Mutating a minibinder against an Aquificaceae Toprim domain-containing protein

The target, possibly a single domain of this protein: MTKEPRNLSEWIKELKKASREAVILVEGKNDKKALSKFSIKNVIDLSGKRYADVVDMLEGKWEKVILLFDLDTHGERINQKMKELLSSQGFLVDENFRNFLKKWNIIHIEEINGGKNS

The starting binder, 68 residues long: SSSDDADDVEIIRNLTRMAREYLANGGDPDELVKALRAKAAGTDVDDVVDLLKRKAAKAIAERRASSS

A model of the two together, with the target as the first chain:
């Protein structure tokens, strides 16, 4: 990410730009659907896949991976395991997009819609 | 204790290190897999053993094909 987004709209724009050269990982199909609303299609969900399956899908095709797992306890455990695995296999892992969502109290990726939530 | 709600991240890290060290010393992939499975047994990351086995077997085969 070449600049720090000040709001969700800028975050989405930067994420779309970054996804041209990186694959985005999310937990489930609803997360993938949420991103597709912004024409962000370079997304793989983990539904029905083991950690090694994901490595097989990426190997030889992508060097950089953006982690966008939910910011709850379950998502954090997946994030740390996937980060360690991908890094060990030579991928460049980007957590910056996910870390900005912490600042804005967005917990679930499927909640990203460009509007206000309370 | 490392076997409690132990961080599976540390298990992945250790498996990867063991695989690298074993292969660097010319080790047998079958003996490597046996050691890794004992370490990963009962964890959420046991599929990593199969991945590391495949990569180790490939690395050994490539070394033999290019021996000079």
């Amino acid at each position: 990410m070449t600049k720090e987004p000040r709001n969700l709209s800028e975050w989405i724009k930067e994420l779309k730009k970054a996804s041209r050269e990186a694959v985005i990982l999310v937990e489930g199909k609803n997360d993938k659907k949420a991103l597709s609303k912004f024409s962000i299609k370079n997304v793989i969900d983990l539904s029905g896949k083991r950690y090694a399956d994901v490595v097989d899908m990426l190997e030889g095709k992508w060097e950089k991976v953006i982690l966008l797992f939910d910011l709850d306890t379950h998502g954090e455990r997946i994030n740390q395991k996937m980060k360690e695995l991908l890094s060990s296999q030579g991928f460049l892992v980007d957590e910056n997009f996910r870390n900005f969502l912490k600042k804005w109290n967005i917990i679930h990726i499927e909640e990203i819609n460009g509007g206000k939530n309370s | 204790s490392s076997s409690d709600d132990a961080d599976d991240v540390e298990i992945i890290r250790n498996l990867t290190r063991m695989a690298r060290e074993y292969l660097a010393n010319g080790g047998d992939p079958d003996e490597l897999v046996k050691a890794l499975r004992a370490k990963a047994a009962g964890t959420d990351v046991d599929d990593v053993v199969d991945l590391l086995k495949r990569k180790a077997a490939k690395a050994i085969a490539e070394r033999r094909a290019s021996s000079s």

The site is mostly helical. Binder helix 1 lies along target Gln80, Lys81, Glu84, Leu85 and Ser88. Helix 3 meets the target stretch from Arg50 to Glu59 and also reaches Leu85 and Gln89. All structures and binding outcomes here are computed, not measured.

Each step mutates the working design, meaning the best binder so far, and is compared with it.

Problem 1. Will the target be bound less tightly after p.Asp47Met and p.Lys55Gln?

Solution. Yes, far less tightly in the prediction, so neither is kept. Binder Asp47 hydrogen-bonds to the backbone of target Tyr51 and Ala52, while binder Lys55 forms a salt bridge with target Glu59. The variant cannot be placed reliably on the target. Methionine is a poor hydrogen-bond partner and glutamine is uncharged, so either loss may matter.

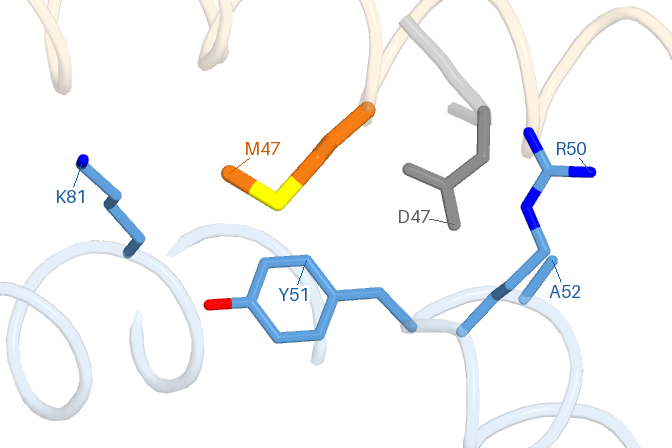
Binder p.Asp47Met, with the old side chain gray, the new one orange, and target Arg50, Tyr51, Ala52 and Lys81 blue. The close-ups each come from a single predicted structure, whose polar contacts are dashed; a bond that most other predictions lack is treated as absent in the text.

Problem 2. For the variant with p.Thr16Gln and p.Asp47Trp, indicate the direction of any change in binding.

Solution. Downward: predicted binding deteriorates sharply, and both are dropped. Binder Thr16 rests against target Ser88, and glutamine needs more room. Tryptophan replaces the small, backbone-binding carboxylate of binder Asp47 with bulky rings. No dependable bound structure emerges to separate these effects.

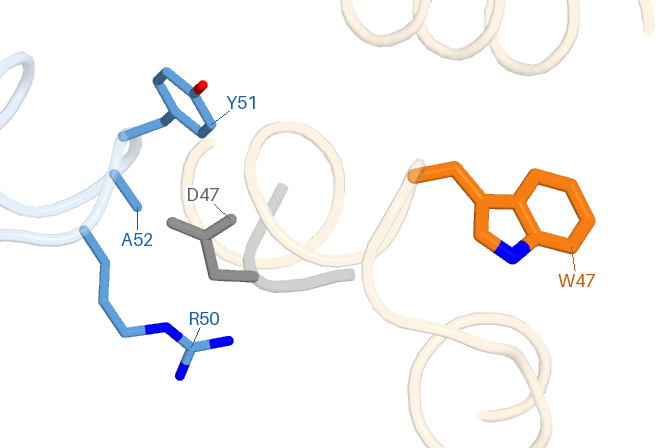
Binder p.Asp47Trp beside target Arg50, Tyr51 and Ala52.

Problem 3. Indicate whether combining p.Arg13Lys and p.Lys55Pro raises, lowers, or preserves binding.

Solution. It greatly lowers predicted binding, and the working design stands. Binder Arg13 pairs with target Glu84, and binder Lys55 with target Glu59 and Gln89. The new contacts are uncertain. Lysine retains the charge at position 13, whereas proline removes it at 55 and may bend helix 3, making it the likelier cause.

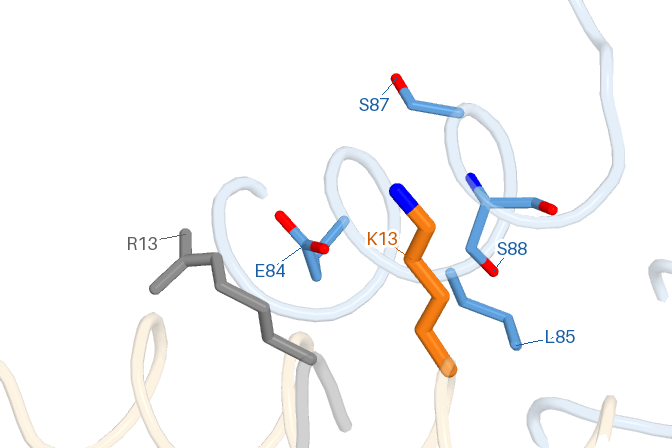
Binder p.Arg13Lys near target Glu84, Leu85 and Ser88.

Problem 4. Is it correct to say that the variant with p.Val9His and p.Asp47Trp outperforms the working design?

Solution. Incorrect; it is predicted to underperform badly and is discarded. Binder Val9 nestles among target Gln80, Lys81 and Glu84, where the more polar histidine may fit poorly. The variant has no clear placement. Tryptophan again removes the binder's Asp47 carboxylate, though again alongside another change.

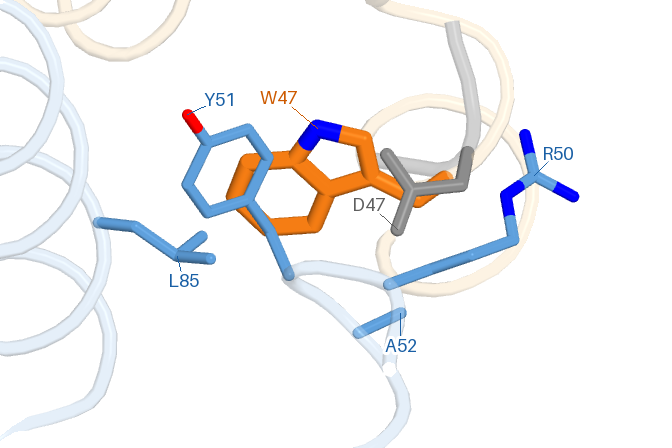
Binder p.Asp47Trp with target Arg50, Tyr51, Ala52 and Leu85.

Problem 5. Will the target be bound less tightly after p.Asp46Asn and p.Leu52Pro?

Solution. Yes, modelled binding is much weaker, and neither stays. Binder Asp46 forms a salt bridge with target Arg50, which neutral asparagine cannot reproduce. Binder Leu52 only grazes target Gln89, but proline there could break helix 3. How the variant sits on the target is unresolved.

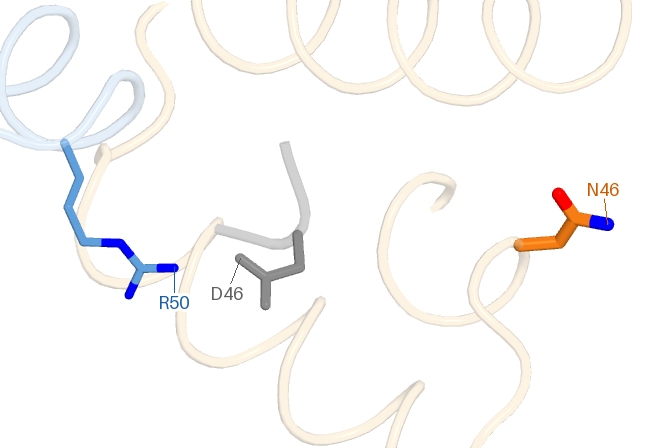
Binder p.Asp46Asn beside target Arg50.

Problem 6. For the variant with p.Val9Tyr and p.Arg20Gln, indicate the direction of any change in binding.

Solution. Downward: computed binding falls steeply, so both are set aside. Tyrosine may crowd the space that binder Val9 fills beside target Gln80, Lys81 and Glu84. Binder Arg20 hydrogen-bonds to the backbone of target Ser88, which the shorter glutamine may not reach. Without a reliable complex, both explanations are tentative.

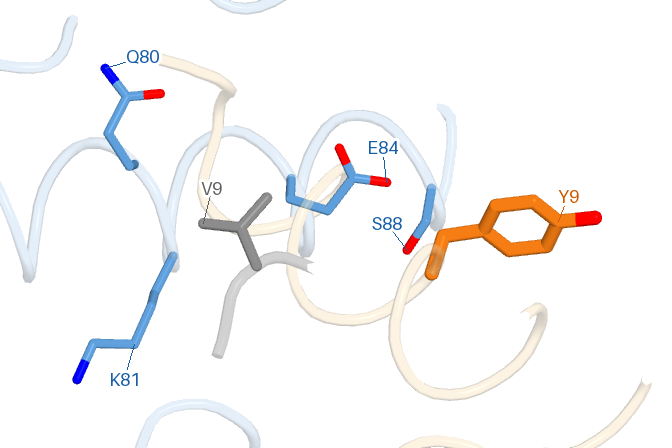
Binder p.Val9Tyr near target Gln80, Lys81 and Glu84.

Problem 7. Indicate whether combining p.Asp8Ser and p.Asp47Glu raises, lowers, or preserves binding.

Solution. It lowers predicted binding severely, and neither is retained. Serine gives up the salt bridge between binder Asp8 and target Lys81. Glutamate keeps the charge of binder Asp47, but its extra carbon could misalign the hydrogen bonds to the target backbone. The variant's own contacts cannot be established.

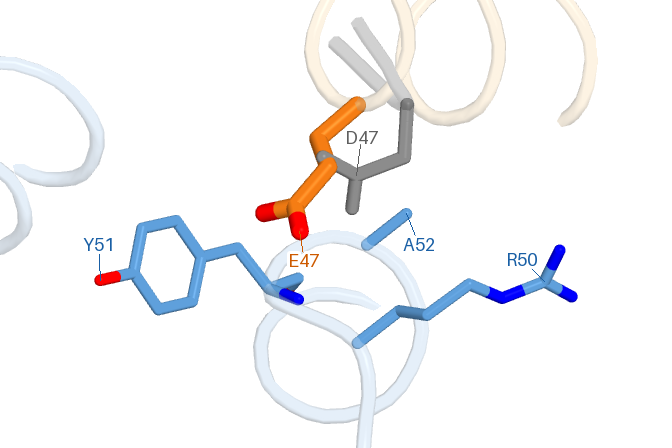
Binder p.Asp47Glu beside target Arg50, Tyr51 and Ala52.

Problem 8. Is it correct to say that the variant with p.Arg13Asn and p.Arg20Tyr outperforms the working design?

Solution. Incorrect; it is expected to bind far more weakly and is dropped. These binder arginines reach target Glu84 and the Ser88 backbone, respectively. Replacing both plausibly loosens this part of helix 1 from the target, and no convincing bound arrangement appears.

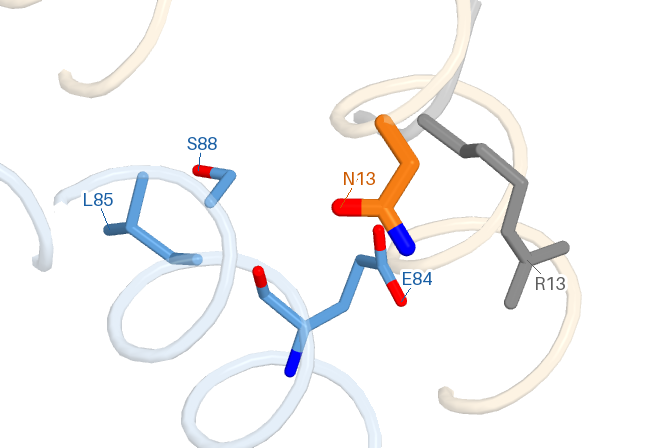
Binder p.Arg13Asn near target Glu84, Leu85 and Ser88.

Problem 9. Will the target be bound less tightly after p.Ser2Asn and p.Val49Ala?

Solution. No, more tightly in the prediction, and both join the working design. Neither original residue touches the target consistently. Binder Asn2 now brushes target Arg77, while Ala49 still makes no lasting contact. Binder Leu51 trades packing against target Gln89 for Ala52. Helix 3 may settle differently, but these small shifts do not clearly explain the gain.

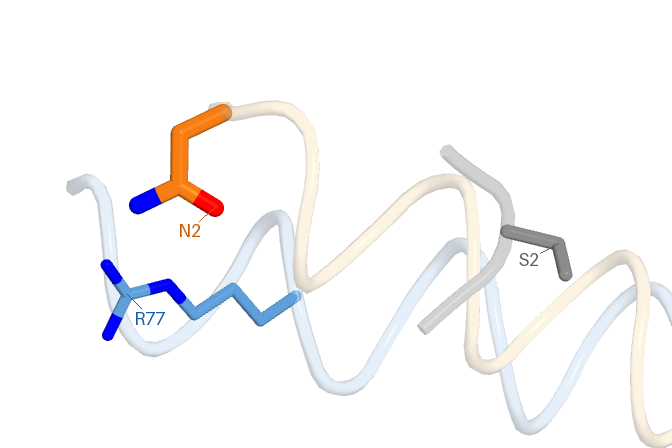
Binder p.Ser2Asn with target Arg77.

Problem 10. For the variant with p.Asp5Glu and p.Val9Leu, indicate the direction of any change in binding.

Solution. No directional change: predicted binding is about the same, and neither is adopted. Binder Glu5 keeps aspartate's salt bridge to target Arg77, and binder Leu9 keeps valine's packing against target Gln80, Lys81 and Glu84. Binder Asp8 stops packing against target Lys81. Both mutated positions seem to tolerate a slightly longer side chain of similar chemistry.

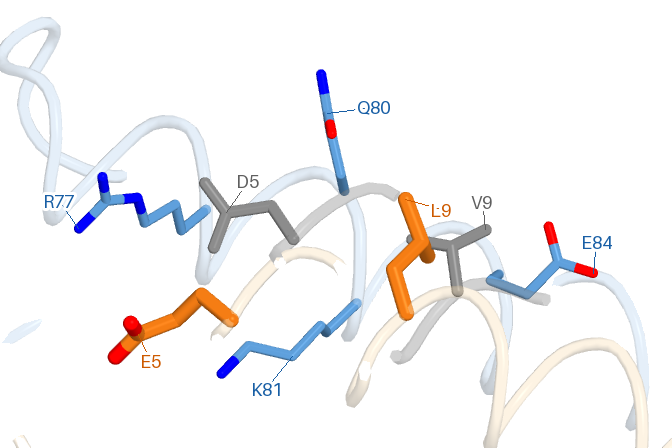
Binder p.Val9Leu and p.Asp5Glu with target Arg77, Gln80, Lys81 and Glu84.

Problem 11. Indicate whether combining p.Arg20Gln and p.Leu51Ile raises, lowers, or preserves binding.

Solution. It greatly lowers modelled binding, so both are rejected. Binder Arg20 only skims target Ser88 at this stage, whereas binder Leu51 sits against target Ala52 and Val55. Isoleucine branches nearer the backbone and might spoil that fit. However, the variant has no trustworthy placement, and p.Arg20Gln also features in the loss at step 6.

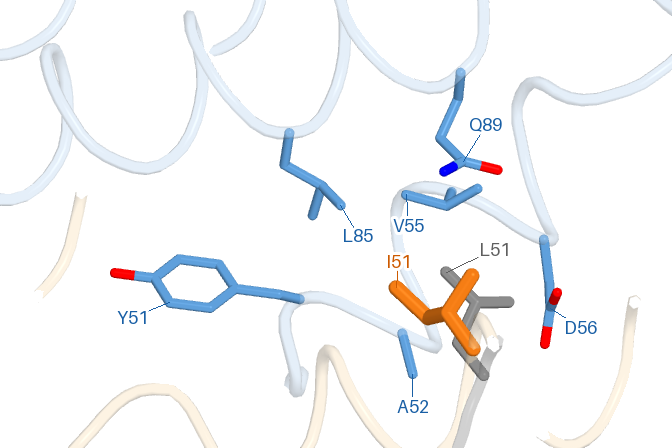
Binder p.Leu51Ile near target Ala52, Val55, Leu85 and Gln89.

Problem 12. Is it correct to say that the variant with p.Asp5Glu and p.Asp7Arg outperforms the working design?

Solution. Correct; it is predicted to bind better, and both are carried forward. Binder Glu5 loses aspartate's salt bridge to target Arg77 but lies against Arg77 and the like-charged Glu76. Target Arg77 gains a salt bridge with binder Asp8 and packing with binder Asp4, while binder Val9 leaves target Lys81. Like the aspartate before it, binder Arg7 makes no steady target contact. It may ease repulsion within the acidic start of helix 1, but it is never tested alone.

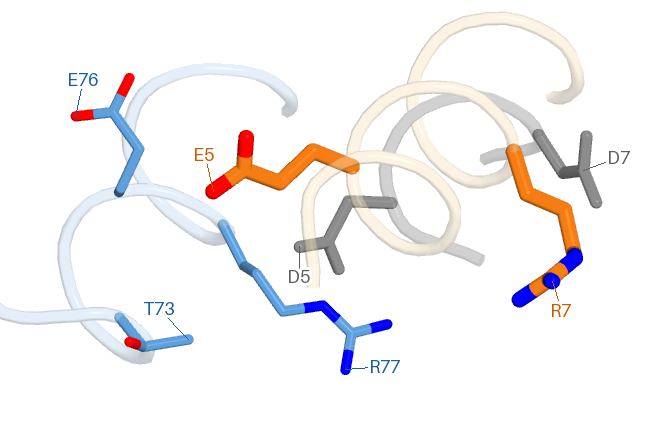
Binder p.Asp5Glu and p.Asp7Arg with target Thr73, Glu76 and Arg77.

Problem 13. Will the target be bound less tightly after p.Glu5Gln and p.Arg54Glu?

Solution. Yes, computed binding is far weaker, and neither is kept. Glutamine should relieve any repulsion between binder Glu5 and target Glu76. But binder Arg54 forms a salt bridge with target Asp56, and reversing its charge would set two acids face to face. This may dominate, although the new contacts are undetermined.

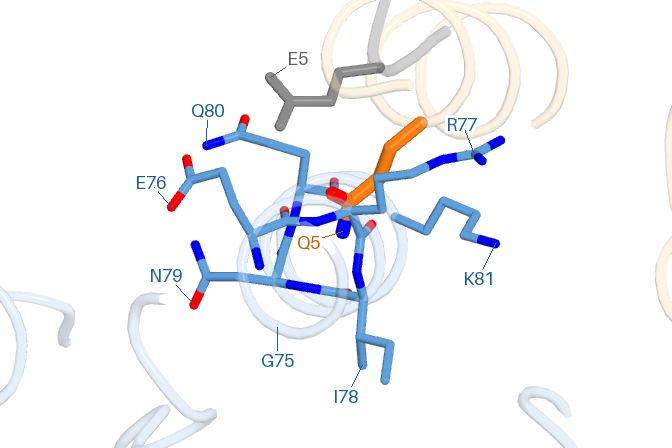
Binder p.Glu5Gln near target Glu76, Arg77 and Gln80.

Problem 14. For the variant with p.Val9Asn and p.Asp44Thr, indicate the direction of any change in binding.

Solution. Downward: predicted binding deteriorates greatly, and both are discarded. Asparagine puts a polar amide where binder Val9 presses against target Gln80 and Glu84. Threonine removes the salt bridge from binder loop residue Asp44 to target Lys81. Either could explain why no well-defined complex results.

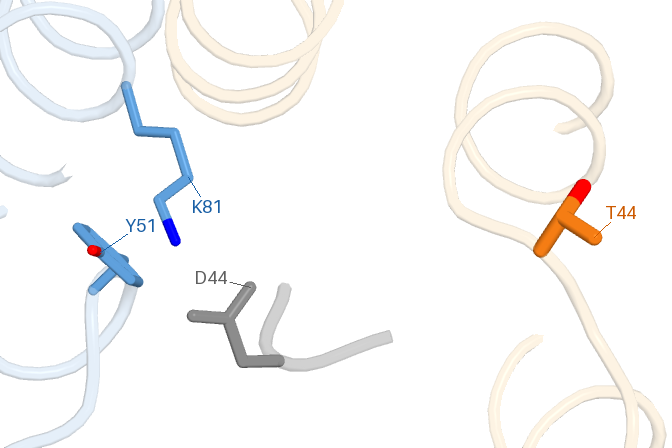
Binder p.Asp44Thr with target Tyr51 and Lys81.

Problem 15. Indicate whether combining p.Ala35Arg and p.Ile60Ala raises, lowers, or preserves binding.

Solution. It lowers predicted binding drastically, and the working design stands. Neither binder Ala35, in helix 2, nor Ile60, in helix 3, has a persistent target contact, and the variant cannot be positioned with confidence. Contacts do not explain this result; a disturbed binder fold is one possibility.

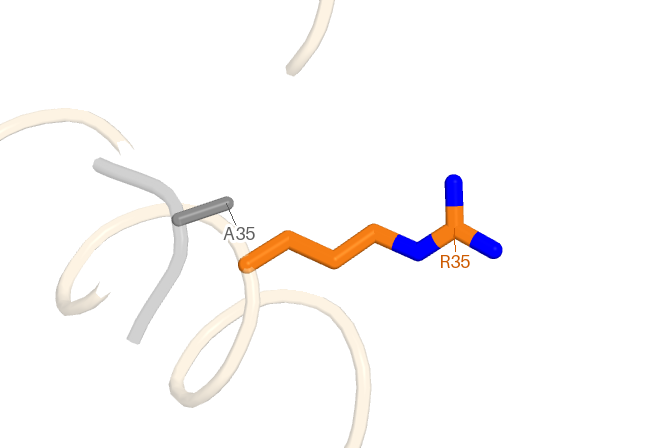
Binder p.Ala35Arg, with no target residue near enough to draw.

Problem 16. Is it correct to say that the variant with p.Thr16Ile and p.Lys53Glu outperforms the working design?

Solution. Correct; modelled binding improves, and both are kept. Binder Ile16 rests on target Ser88 as threonine does, but is more hydrophobic and better suited to a helix. Binder Arg20 regains its hydrogen bond to the target Ser88 backbone, while binder Ile12 loses its packing against target Leu85. Binder position 53 has no steady target contact before or after. A better-seated helix 1 is plausible, but either mutation could contribute.

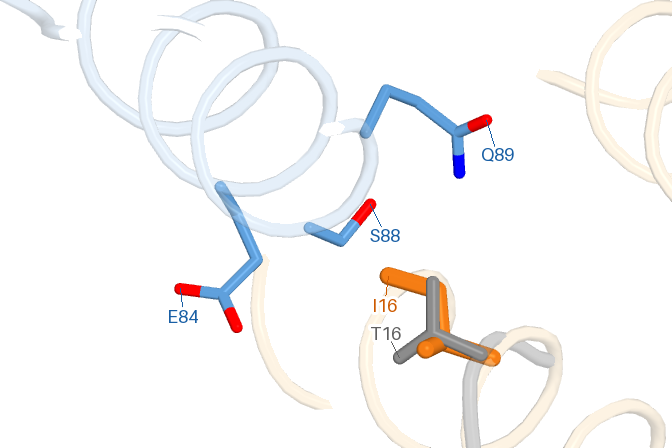
Binder p.Thr16Ile near target Glu84, Ser88 and Gln89.

The best design overall is this working design: SNSDEARDVEIIRNLIRMAREYLANGGDPDELVKALRAKAAGTDVDDVADLLERKAAKAIAERRASSS

It carries p.Ser2Asn, p.Asp5Glu, p.Asp7Arg, p.Thr16Ile, p.Val49Ala and p.Lys53Glu. Its predicted binding is far better than the starting binder's, and its interface is modelled with confidence.

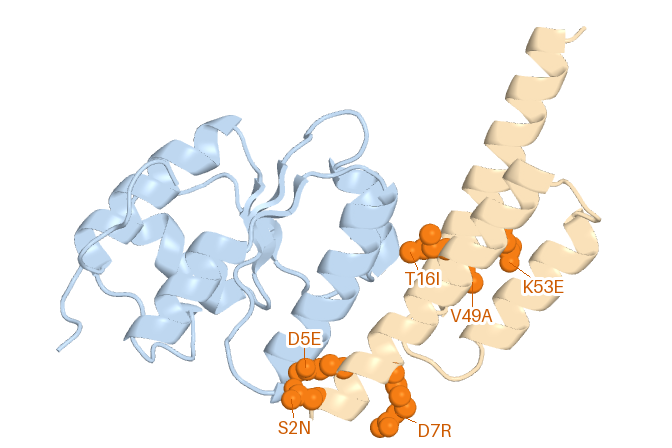
The whole final complex, with the target pale blue, the binder pale orange, and side chains that differ from the start as orange spheres.

For this target, the predictions favor modest hydrophobic side chains surrounded by complementary charges, though paired mutations leave each position's importance an inference. Acidic binder Asp8 meets target Arg77 and Lys81, Asp44 meets Lys81, and Asp46 and Asp47 meet Arg50. The short carboxylate of binder Asp47 also binds the backbone of target Tyr51 and Ala52. Basic binder Arg13, Arg54 and Lys55 pair with target Glu84, Asp56 and Glu59, respectively, and the long binder Arg20 reaches the target Ser88 backbone. Aliphatic residues at binder positions 9, 12, 16, 45, 48 and 51 supply packing, with valine or leucine tolerated at 9.

The predictions disfavor variants that remove or reverse these charges, replace binder Asp47 or Arg20, put proline in helix 3, or place polar or aromatic residues at position 9. Even isoleucine for binder Leu51 calls for caution. Positions outside the interface deserve attention too: every predicted gain includes a mutation at one, yet a pair of such mutations also produces a large predicted loss.